# Mutating an antibody against a DUF1488 protein

The target was a small DUF1488 domain-containing protein from Hyphomicrobiales bacteria. Its binding site combined a hydrophobic, largely helical patch with polar and charged residues around it.

Target sequence: MSLSFPNRSRSYDASTNRIRFIGHDGMFEVPFLVDADVFPGASTEAAYLAAFDAGRDVIQRAAAKAYGYTRRRLYILTASDFR

Starting antibody Fv: VH: EVQLVESGGGLVQPGGSLRLSCAASGFTFSNSVMNWVRQAPGKGLEWVGEIENKSKDYTTHYAESVKGRFTISRDDSKNSLYLQMNSLKTEDTAVYYCARLSLPMSFGPYRSLSFDPWGQGTTVTVSS VL: DIVMTQTPLSLSVTPGQPASISCKSSQSDEEDLLAFNLNWVLQKPGQSPQRLIYEASYRDSGVPDRFSGSGSGTDFTLKISRVEAEDVGVYYCMQLAKPPTFGQGTKLEIK

The predicted pose of the binder on its target:
Amino acid sequence: MSLSFPNRSRSYDASTNRIRFIGHDGMFEVPFLVDADVFPGASTEAAYLAAFDAGRDVIQRAAAKAYGYTRRRLYILTASDFR
Amino acid sequence: EVQLVESGGGLVQPGGSLRLSCAASGFTFSNSVMNWVRQAPGKGLEWVGEIENKSKDYTTHYAESVKGRFTISRDDSKNSLYLQMNSLKTEDTAVYYCARLSLPMSFGPYRSLSFDPWGQGTTVTVSS
Amino acid sequence: DIVMTQTPLSLSVTPGQPASISCKSSQSDEEDLLAFNLNWVLQKPGQSPQRLIYEASYRDSGVPDRFSGSGSGTDFTLKISRVEAEDVGVYYCMQLAKPPTFGQGTKLEIK
């Protein structure tokens, strides 16, 4: 089974400063978070979501890489996941 | 404004210990991946190590030259990064910088890492 | 570890003239994407390092357009089209694959 991202929804969580998005492993949803601080030029929800949308392909590749290396209950991408 | 401010540098004898601090402001420190970089007098930059955030269990990585002697830690409640230096050698004499690992904001291809910001540095001198 | 080799190590330039600095890596990363993690940093005299170029070719905010970066694979170049007095300092390339490594630095001076 490979991870895909047919659901393009995403949302910003101000309490943790992270963006939520959803991958799919077959019929199973796989929740992801990415630290909004990976986009240090942004400071508002709108700016973070714009940066996410602009970098979606890169973010999704980083998510797939993290998913393929280890199984976790929750995937939180940090700047180091973009190496 | 995003800032990093190092402190705790000083003169120490070989074999001694010293603890450096890095105070962060203007960003969500608890989410950041933090690094130490040093520069010996008249020399180039050398990466010292990094520490992940809580979501990666605060995992650390070190340059071979400091492995086993230096320990990076952080206190997210204080927005602070630390470098514990033990068994210091004269070759550890350097200015020590903290730096945040980040991706620059752009509308081009993403997958770009850099250090931004850098702190101002704190000087460690290891000398008898 | 990826070794970054800069040439020249020292550069003395008449104001208004171009300058070019080469940075070569000993290998690419596993994904052949080193350019995405390739940075140029300037350390002006008495100052901390500051980011100049990221992703091999993108200028940081506030960096004059006389600075340009290029390259791919293992070969990267920083060019200054017209050197000014404020450009003096030491230029480092660095890569942020694991572990991070820096070139030796290129000291730029005004002739």

All structures were computed, and each mutation's effect was judged from a model's assessment of the predicted interface, not measured. Numbering runs sequentially along each chain.

## Heavy-chain Asn31→Lys and Val33→Leu

In CDR-H1, Asn31 hydrogen-bonded to target Arg18 and the Thr16 backbone and lay against Asp35, while Val33 grazed target Thr78, Ala79 and Ser80. Predicted stability hardly changed, so the start remained the running best. Lys31 formed a salt bridge with target Asp35 and Leu33 met Ser80, but lost CDR-H3 contacts may have offset these gains.

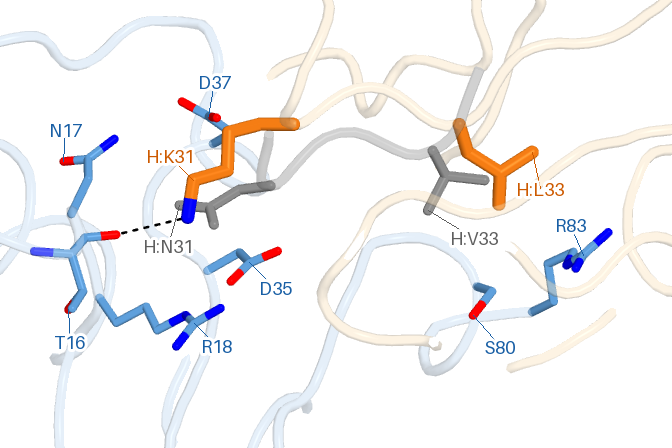
Heavy-chain Asn31→Lys and Val33→Leu, with old side chains gray, new ones orange and target residues, including Asp35 and Ser80, blue. These views use one predicted model apiece and draw its polar contacts as dashes; the text follows the consensus of the predictions, so the two can differ.

## Heavy-chain Lys56→Asn and Phe107→Ile

Lys56 in CDR-H2 hydrogen-bonded to target Thr78 and paired with Asp81; Phe107 in CDR-H3 brushed target Ala54. The mutations were predicted to destabilize the complex. No reliable pose emerged, though losing the salt bridge is a plausible cause.

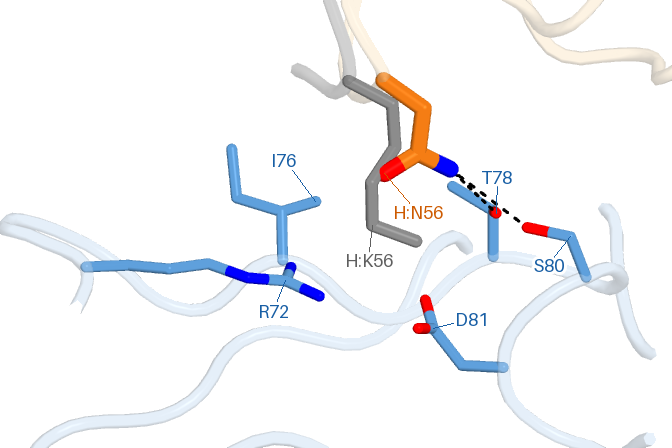
Heavy-chain Lys56→Asn near target Thr78 and Asp81.

## Heavy-chain Tyr110→Glu and Leu113→Trp

In CDR-H3, Tyr110 covered target Phe39, Ala54, Gly55 and Val58, and Leu113 contacted target Ala79, Phe82 and Arg83. The model predicted a less stable complex, with uncertain geometry. Glutamate's charge may suit this hydrophobic surface poorly, or tryptophan may be too bulky.

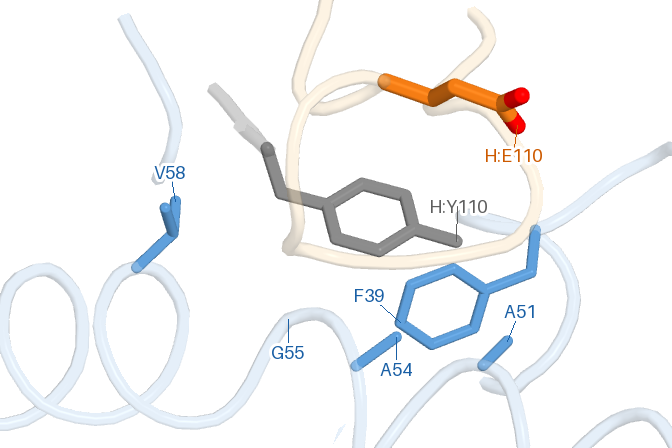
Heavy-chain Tyr110→Glu, overlaid on the earlier pose, with target Phe39, Ala54 and Val58.

## Heavy-chain Thr28→Ile, Glu50→Met and Asn53→Glu

Thr28 and Asn53 hydrogen-bonded to target Asn17 and Asp35, respectively, and Glu50 paired with target Arg83. Destabilization was predicted, and the antibody could not be placed confidently. Methionine cannot keep the salt bridge, and Glu53 might repel target Asp35.

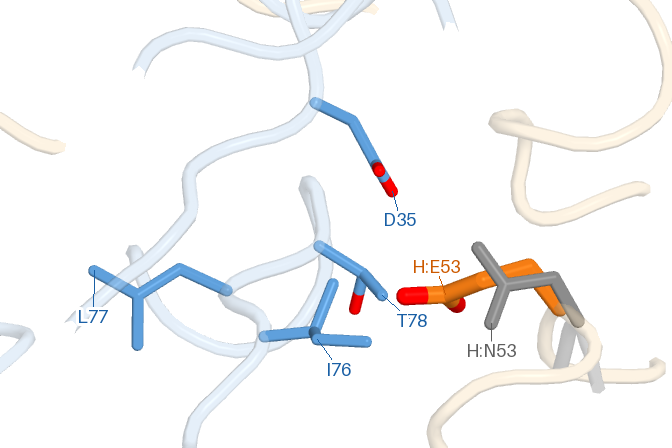
Heavy-chain Asn53→Glu, overlaid on the earlier pose, with target Asp35 and Thr78.

## Heavy-chain Glu52→His, Ser55→Tyr and Lys56→Asn

Glu52 hydrogen-bonded to target Ser80, Ser55 rested on target Ile76, and Lys56 held target Thr78 and Asp81. This candidate was predicted to destabilize the complex. Its pose was unresolved, but a second setback involving Lys56→Asn suggested that the lysine mattered.

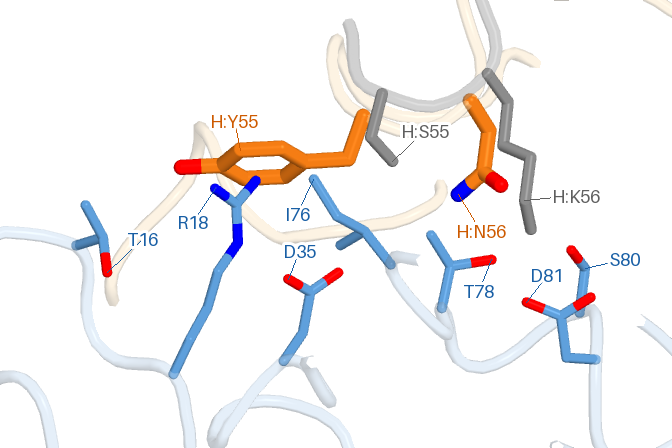
Heavy-chain Lys56→Asn and Ser55→Tyr, overlaid on the earlier pose, with target Ile76 and Asp81.

## Heavy-chain Asn31→Arg and Met105→Ile

Asn31 contacted target Thr16, Arg18 and Asp35, while Met105 in CDR-H3 skimmed target Phe39, Gly41 and Ala42. Together the mutations were predicted to stabilize the complex, making this the running best. Arg31 formed salt bridges with target Asp35 and Asp37, perhaps outweighing repulsion from Arg18. Ile105 only grazed target Pro40, though its contribution was not isolated.

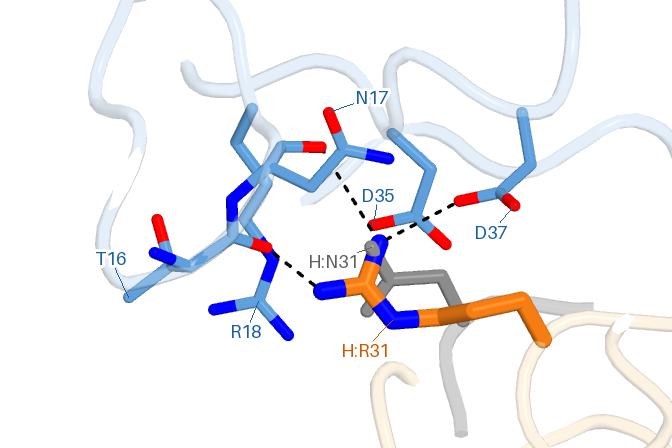
Heavy-chain Asn31→Arg among target Arg18, Asp35 and Asp37.

## Heavy-chain Glu52→Asp, Asn53→Thr and Pro104→Ala

Glu52 now hydrogen-bonded to target Thr78 and Ser80, and Asn53 to target Asp35; Pro104 scarcely reached target Pro40. A large predicted stabilization made this candidate the running best.

The shorter Asp52 kept its hydrogen bonds, while Thr53 and Ala104 settled against target Thr78 and Pro40. Ile105 gained packing with target Val38 and Ile59 and a backbone hydrogen bond to Val38, although Arg31 lost target Asp37. Removing the rigid proline may have let CDR-H3 seat better, but the CDR-H2 mutations could also be responsible.

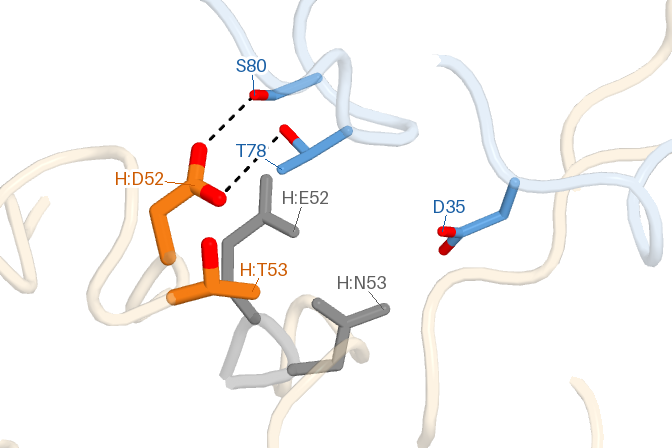
Heavy-chain Glu52→Asp and Asn53→Thr with target Asp35, Thr78 and Ser80.

## Heavy-chain Asp57→Trp, Ala104→Met and Arg111→Met

Asp57 paired with target Arg72, Ala104 touched target Pro40, and Arg111 lay against target Val58 and Phe82, hydrogen-bonding to the latter's backbone. Predicted stability fell. The replacements packed against the same partners without the salt bridge or hydrogen bond, and the lost charge pair seems a likely cost.

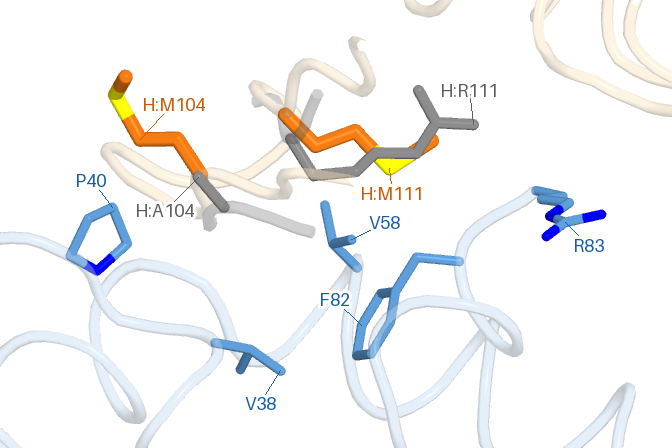
Heavy-chain Arg111→Met and Ala104→Met with target Pro40, Val58 and Phe82.

## Heavy-chain Ser102→Arg, Leu103→Ala and Arg111→Val

Ser102 had no consistent partner, Leu103 contacted target Val38, Ala79 and Phe82, and Arg111 met target Val58 and Phe82. The complex was predicted to be about as stable as before. Arg102 made little contact and Ala103 lost target Val38, but Val111 preserved the packing and Leu113 gained target Phe82, possibly compensating.

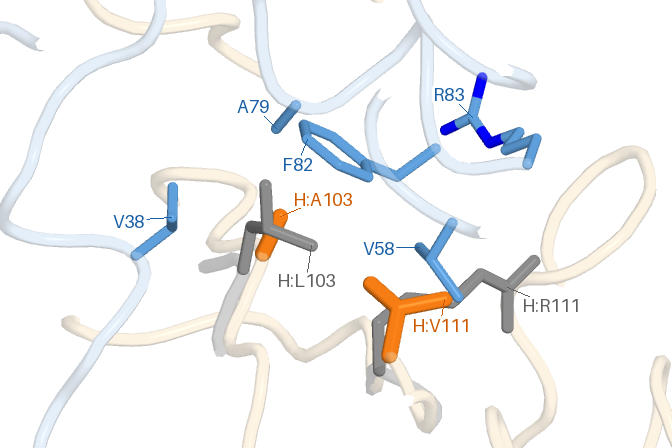
Heavy-chain Leu103→Ala and Arg111→Val with target Val38, Val58 and Phe82.

## Heavy-chain Pro109→Gly and Arg111→Ala

Pro109 lightly touched target Ala54 and Val58, while Arg111 leaned on target Val58 and Phe82. This pair was predicted to stabilize the complex and joined the running best. Ala111 kept the packing and Gly109 stayed peripheral. No new contact explained the gain, though a more flexible, less crowded loop might.

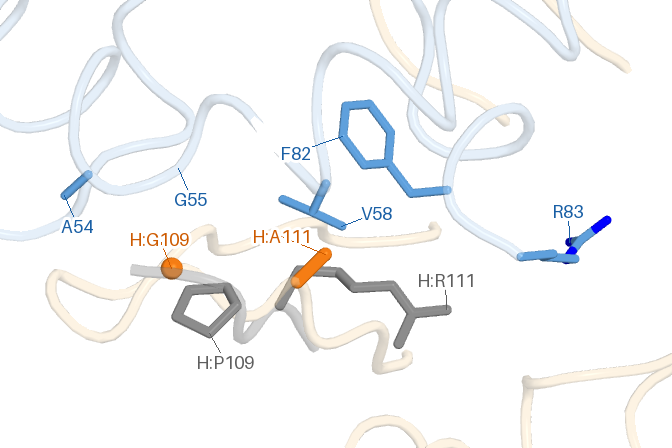
Heavy-chain Arg111→Ala and Pro109→Gly with target Ala54, Val58 and Phe82.

## Heavy-chain Arg31→Asn and Ile105→Met

Arg31 paired with target Asp35, and Ile105 now nestled among target Val38, Phe39, Ile59 and Phe82. Restoring the original residues was predicted to destabilize the complex greatly. Asn31 offered hydrogen bonds but no salt bridge; Met105 kept its backbone bond but lost packing with target Val38 and Phe82. Either loss could have mattered.

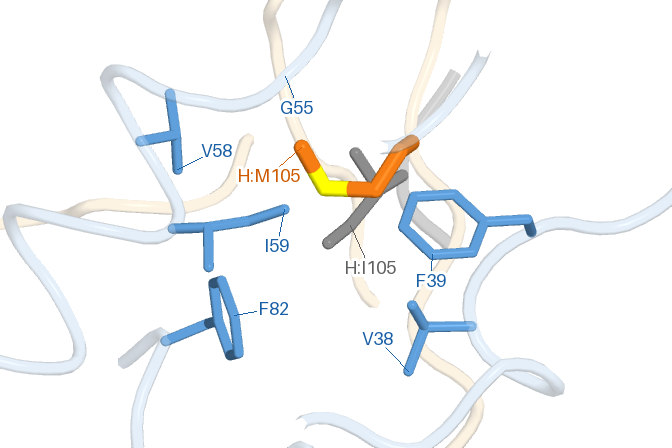
Heavy-chain Ile105→Met with target Val38, Phe39, Ile59 and Phe82.

## Light-chain Leu33→His and Lys98→Ser

Neither Leu33 in CDR-L1 nor Lys98 in CDR-L3 consistently touched the target. The mutations left predicted stability essentially unchanged. His33 found no partner and Ser98 merely brushed target Arg83, suggesting that both positions were peripheral.

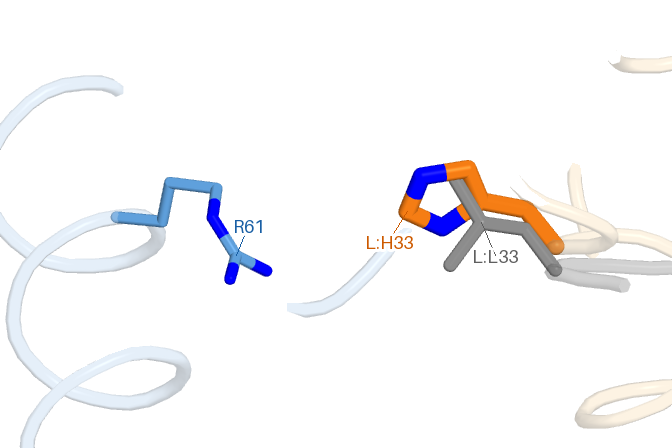
Light-chain Leu33→His with target Arg61.

## Heavy-chain Arg31→Phe and Gly109→Glu

Arg31 bonded to target Asp35 and the Thr16 backbone, while Gly109 skimmed target Ala54, Gly55 and Val58. Strong destabilization was predicted. Phe31 traded those polar bonds for packing against target Arg18 and Ile76, and Glu109 approached the target's Asp57. Lost attraction and added repulsion may both have contributed.

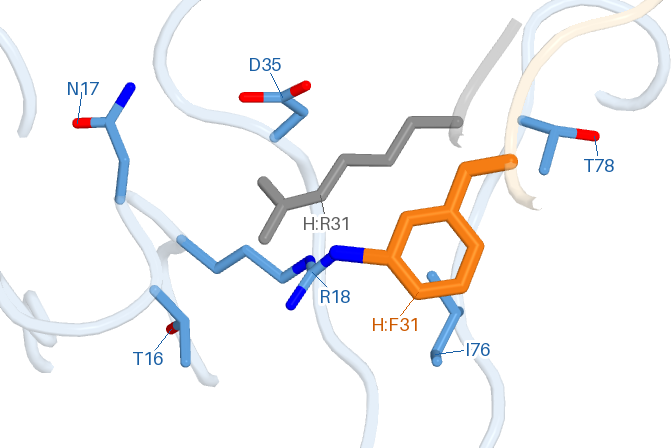
Heavy-chain Arg31→Phe with target Arg18, Asp35 and Ile76.

## Heavy-chain Ser102→Arg and Phe107→Ser

Ser102 lacked a regular partner, and Phe107 only grazed target Ala54. This candidate roughly matched the running best in predicted stability. The new side chains were equally detached, probably explaining why such different chemistry was tolerated.

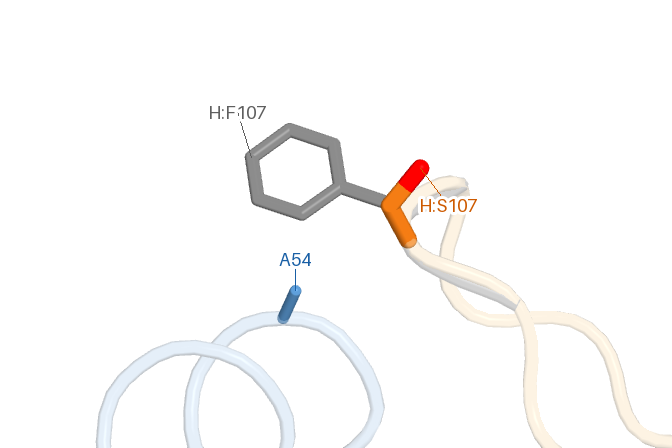
Heavy-chain Phe107→Ser beside target Ala54.

## Heavy-chain Leu103→Val and Ile105→Leu

Leu103 and Ile105 shared the hydrophobic patch around target Val38 and Phe82. Although conservative, the mutations were predicted to destabilize the complex sharply. Val103 retained only target Ala79, Leu105 stayed packed but lost the backbone bond to target Val38, and CDR-H2 shed contacts. Since alanine had been tolerated at 103 in another combination, Leu105 was the likelier cause.

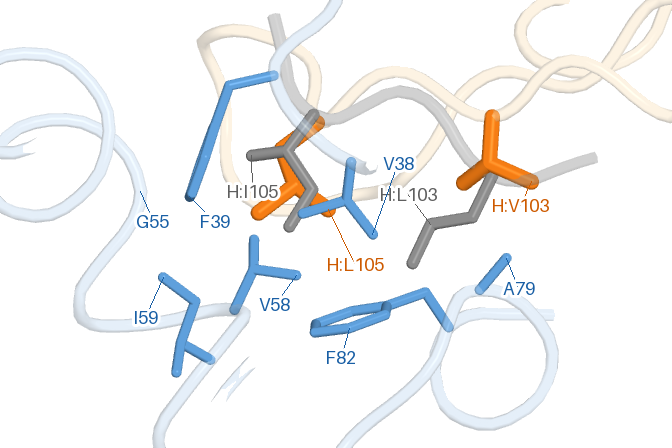
Heavy-chain Ile105→Leu and Leu103→Val with target Val38, Ala79 and Phe82.

## Heavy-chain Arg31→Asn, Lys56→Tyr and Ile105→Phe

Arg31 and Lys56 paired with target Asp35 and Asp81, while Ile105 occupied the hydrophobic patch. Predicted stability dropped steeply. Phe105 packed broadly and kept the backbone bond, and Tyr56 hydrogen-bonded to target Asp81. These and other new contacts apparently could not replace the lost salt bridges and CDR-H2's earlier hold on target Thr78.

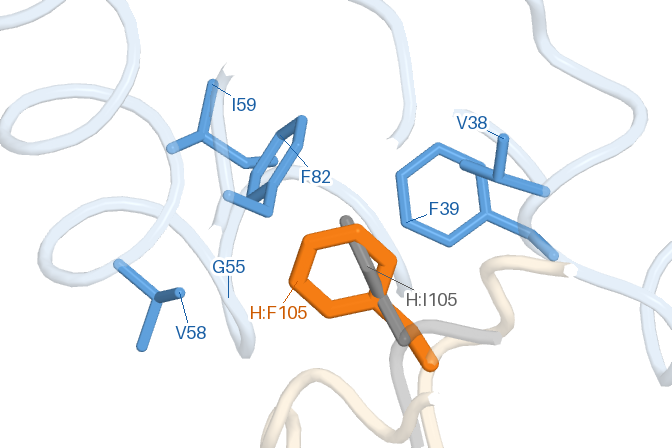
Heavy-chain Ile105→Phe with target Val38, Phe39, Ile59 and Phe82.

## Heavy-chain Gly108→Ser and light-chain Leu33→His

Neither original residue made lasting contact with the target. The candidate was predicted neither to stabilize nor to destabilize the complex appreciably. Heavy-chain Ser108 stayed clear and light-chain His33 just reached target Arg83, probably too lightly to matter.

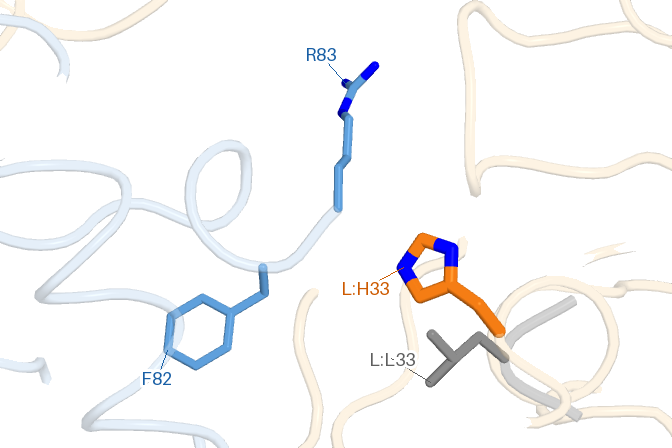
Light-chain Leu33→His with target Phe82 and Arg83.

## Heavy-chain Arg31→Asn and Ile105→Leu, light-chain Phe36→Lys

Heavy-chain Arg31 held target Thr16 and Asp35, Ile105 bonded to the target's Val38 backbone, and light-chain Phe36 had no steady partner. The model predicted a much less stable complex. Asn31 lost the salt bridge, and Leu105 lost both its bond and its packing with target Val38. Light-chain Lys36 remained unengaged, so the heavy-chain mutations were more likely responsible.

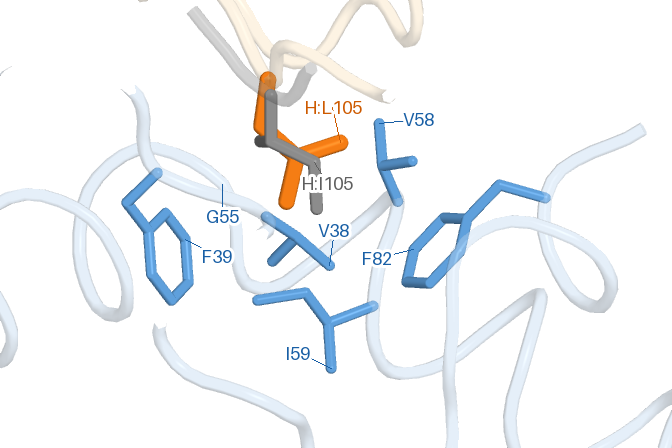
Heavy-chain Ile105→Leu with target Val38, Phe39, Ile59 and Phe82.

## What this target wants from a binder

The best design overall carried heavy-chain Asn31→Arg, Glu52→Asp, Asn53→Thr, Pro104→Ala, Met105→Ile, Pro109→Gly and Arg111→Ala. Its confidently modelled complex was predicted to be far more stable than the starting one.

Final sequence: VH: EVQLVESGGGLVQPGGSLRLSCAASGFTFSRSVMNWVRQAPGKGLEWVGEIDTKSKDYTTHYAESVKGRFTISRDDSKNSLYLQMNSLKTEDTAVYYCARLSLAISFGGYASLSFDPWGQGTTVTVSS VL: DIVMTQTPLSLSVTPGQPASISCKSSQSDEEDLLAFNLNWVLQKPGQSPQRLIYEASYRDSGVPDRFSGSGSGTDFTLKISRVEAEDVGVYYCMQLAKPPTFGQGTKLEIK

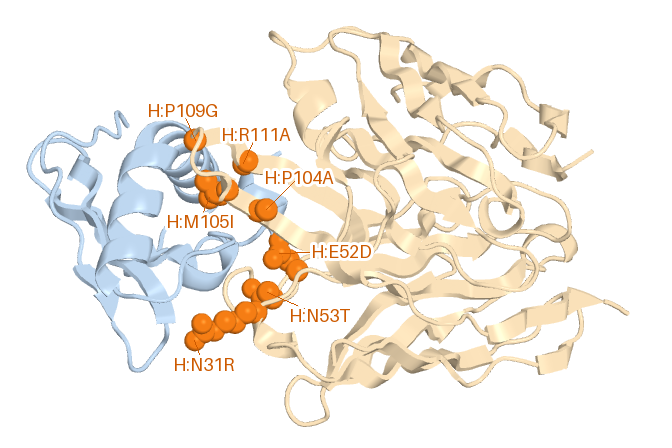
The final complex, with the target pale blue, the antibody pale orange and mutated side chains as orange spheres.

The predictions favor a hydrophobic CDR-H3 against target Val38, Phe39, Ile59, Ala79 and Phe82. Heavy-chain Ile105, with its backbone bond to target Val38, supplied that surface alongside Leu101, Leu103 and Leu113. Small residues suited heavy-chain positions 104, 109 and 111.

Around this core, they favor complementary charges: heavy-chain Arg31, Glu50, Lys56 and Asp57 opposite target Asp35, Arg83, Asp81 and Arg72, respectively. Heavy-chain Asp52 and Thr53 provided short polar side chains for the surface around target Thr78 and Ser80.

They disfavor removing those salt bridges, replacing heavy-chain Ile105 even with leucine, or putting glutamate at heavy-chain 109 or 110. Because every candidate combined mutations, these preferences for individual residues remain inferences.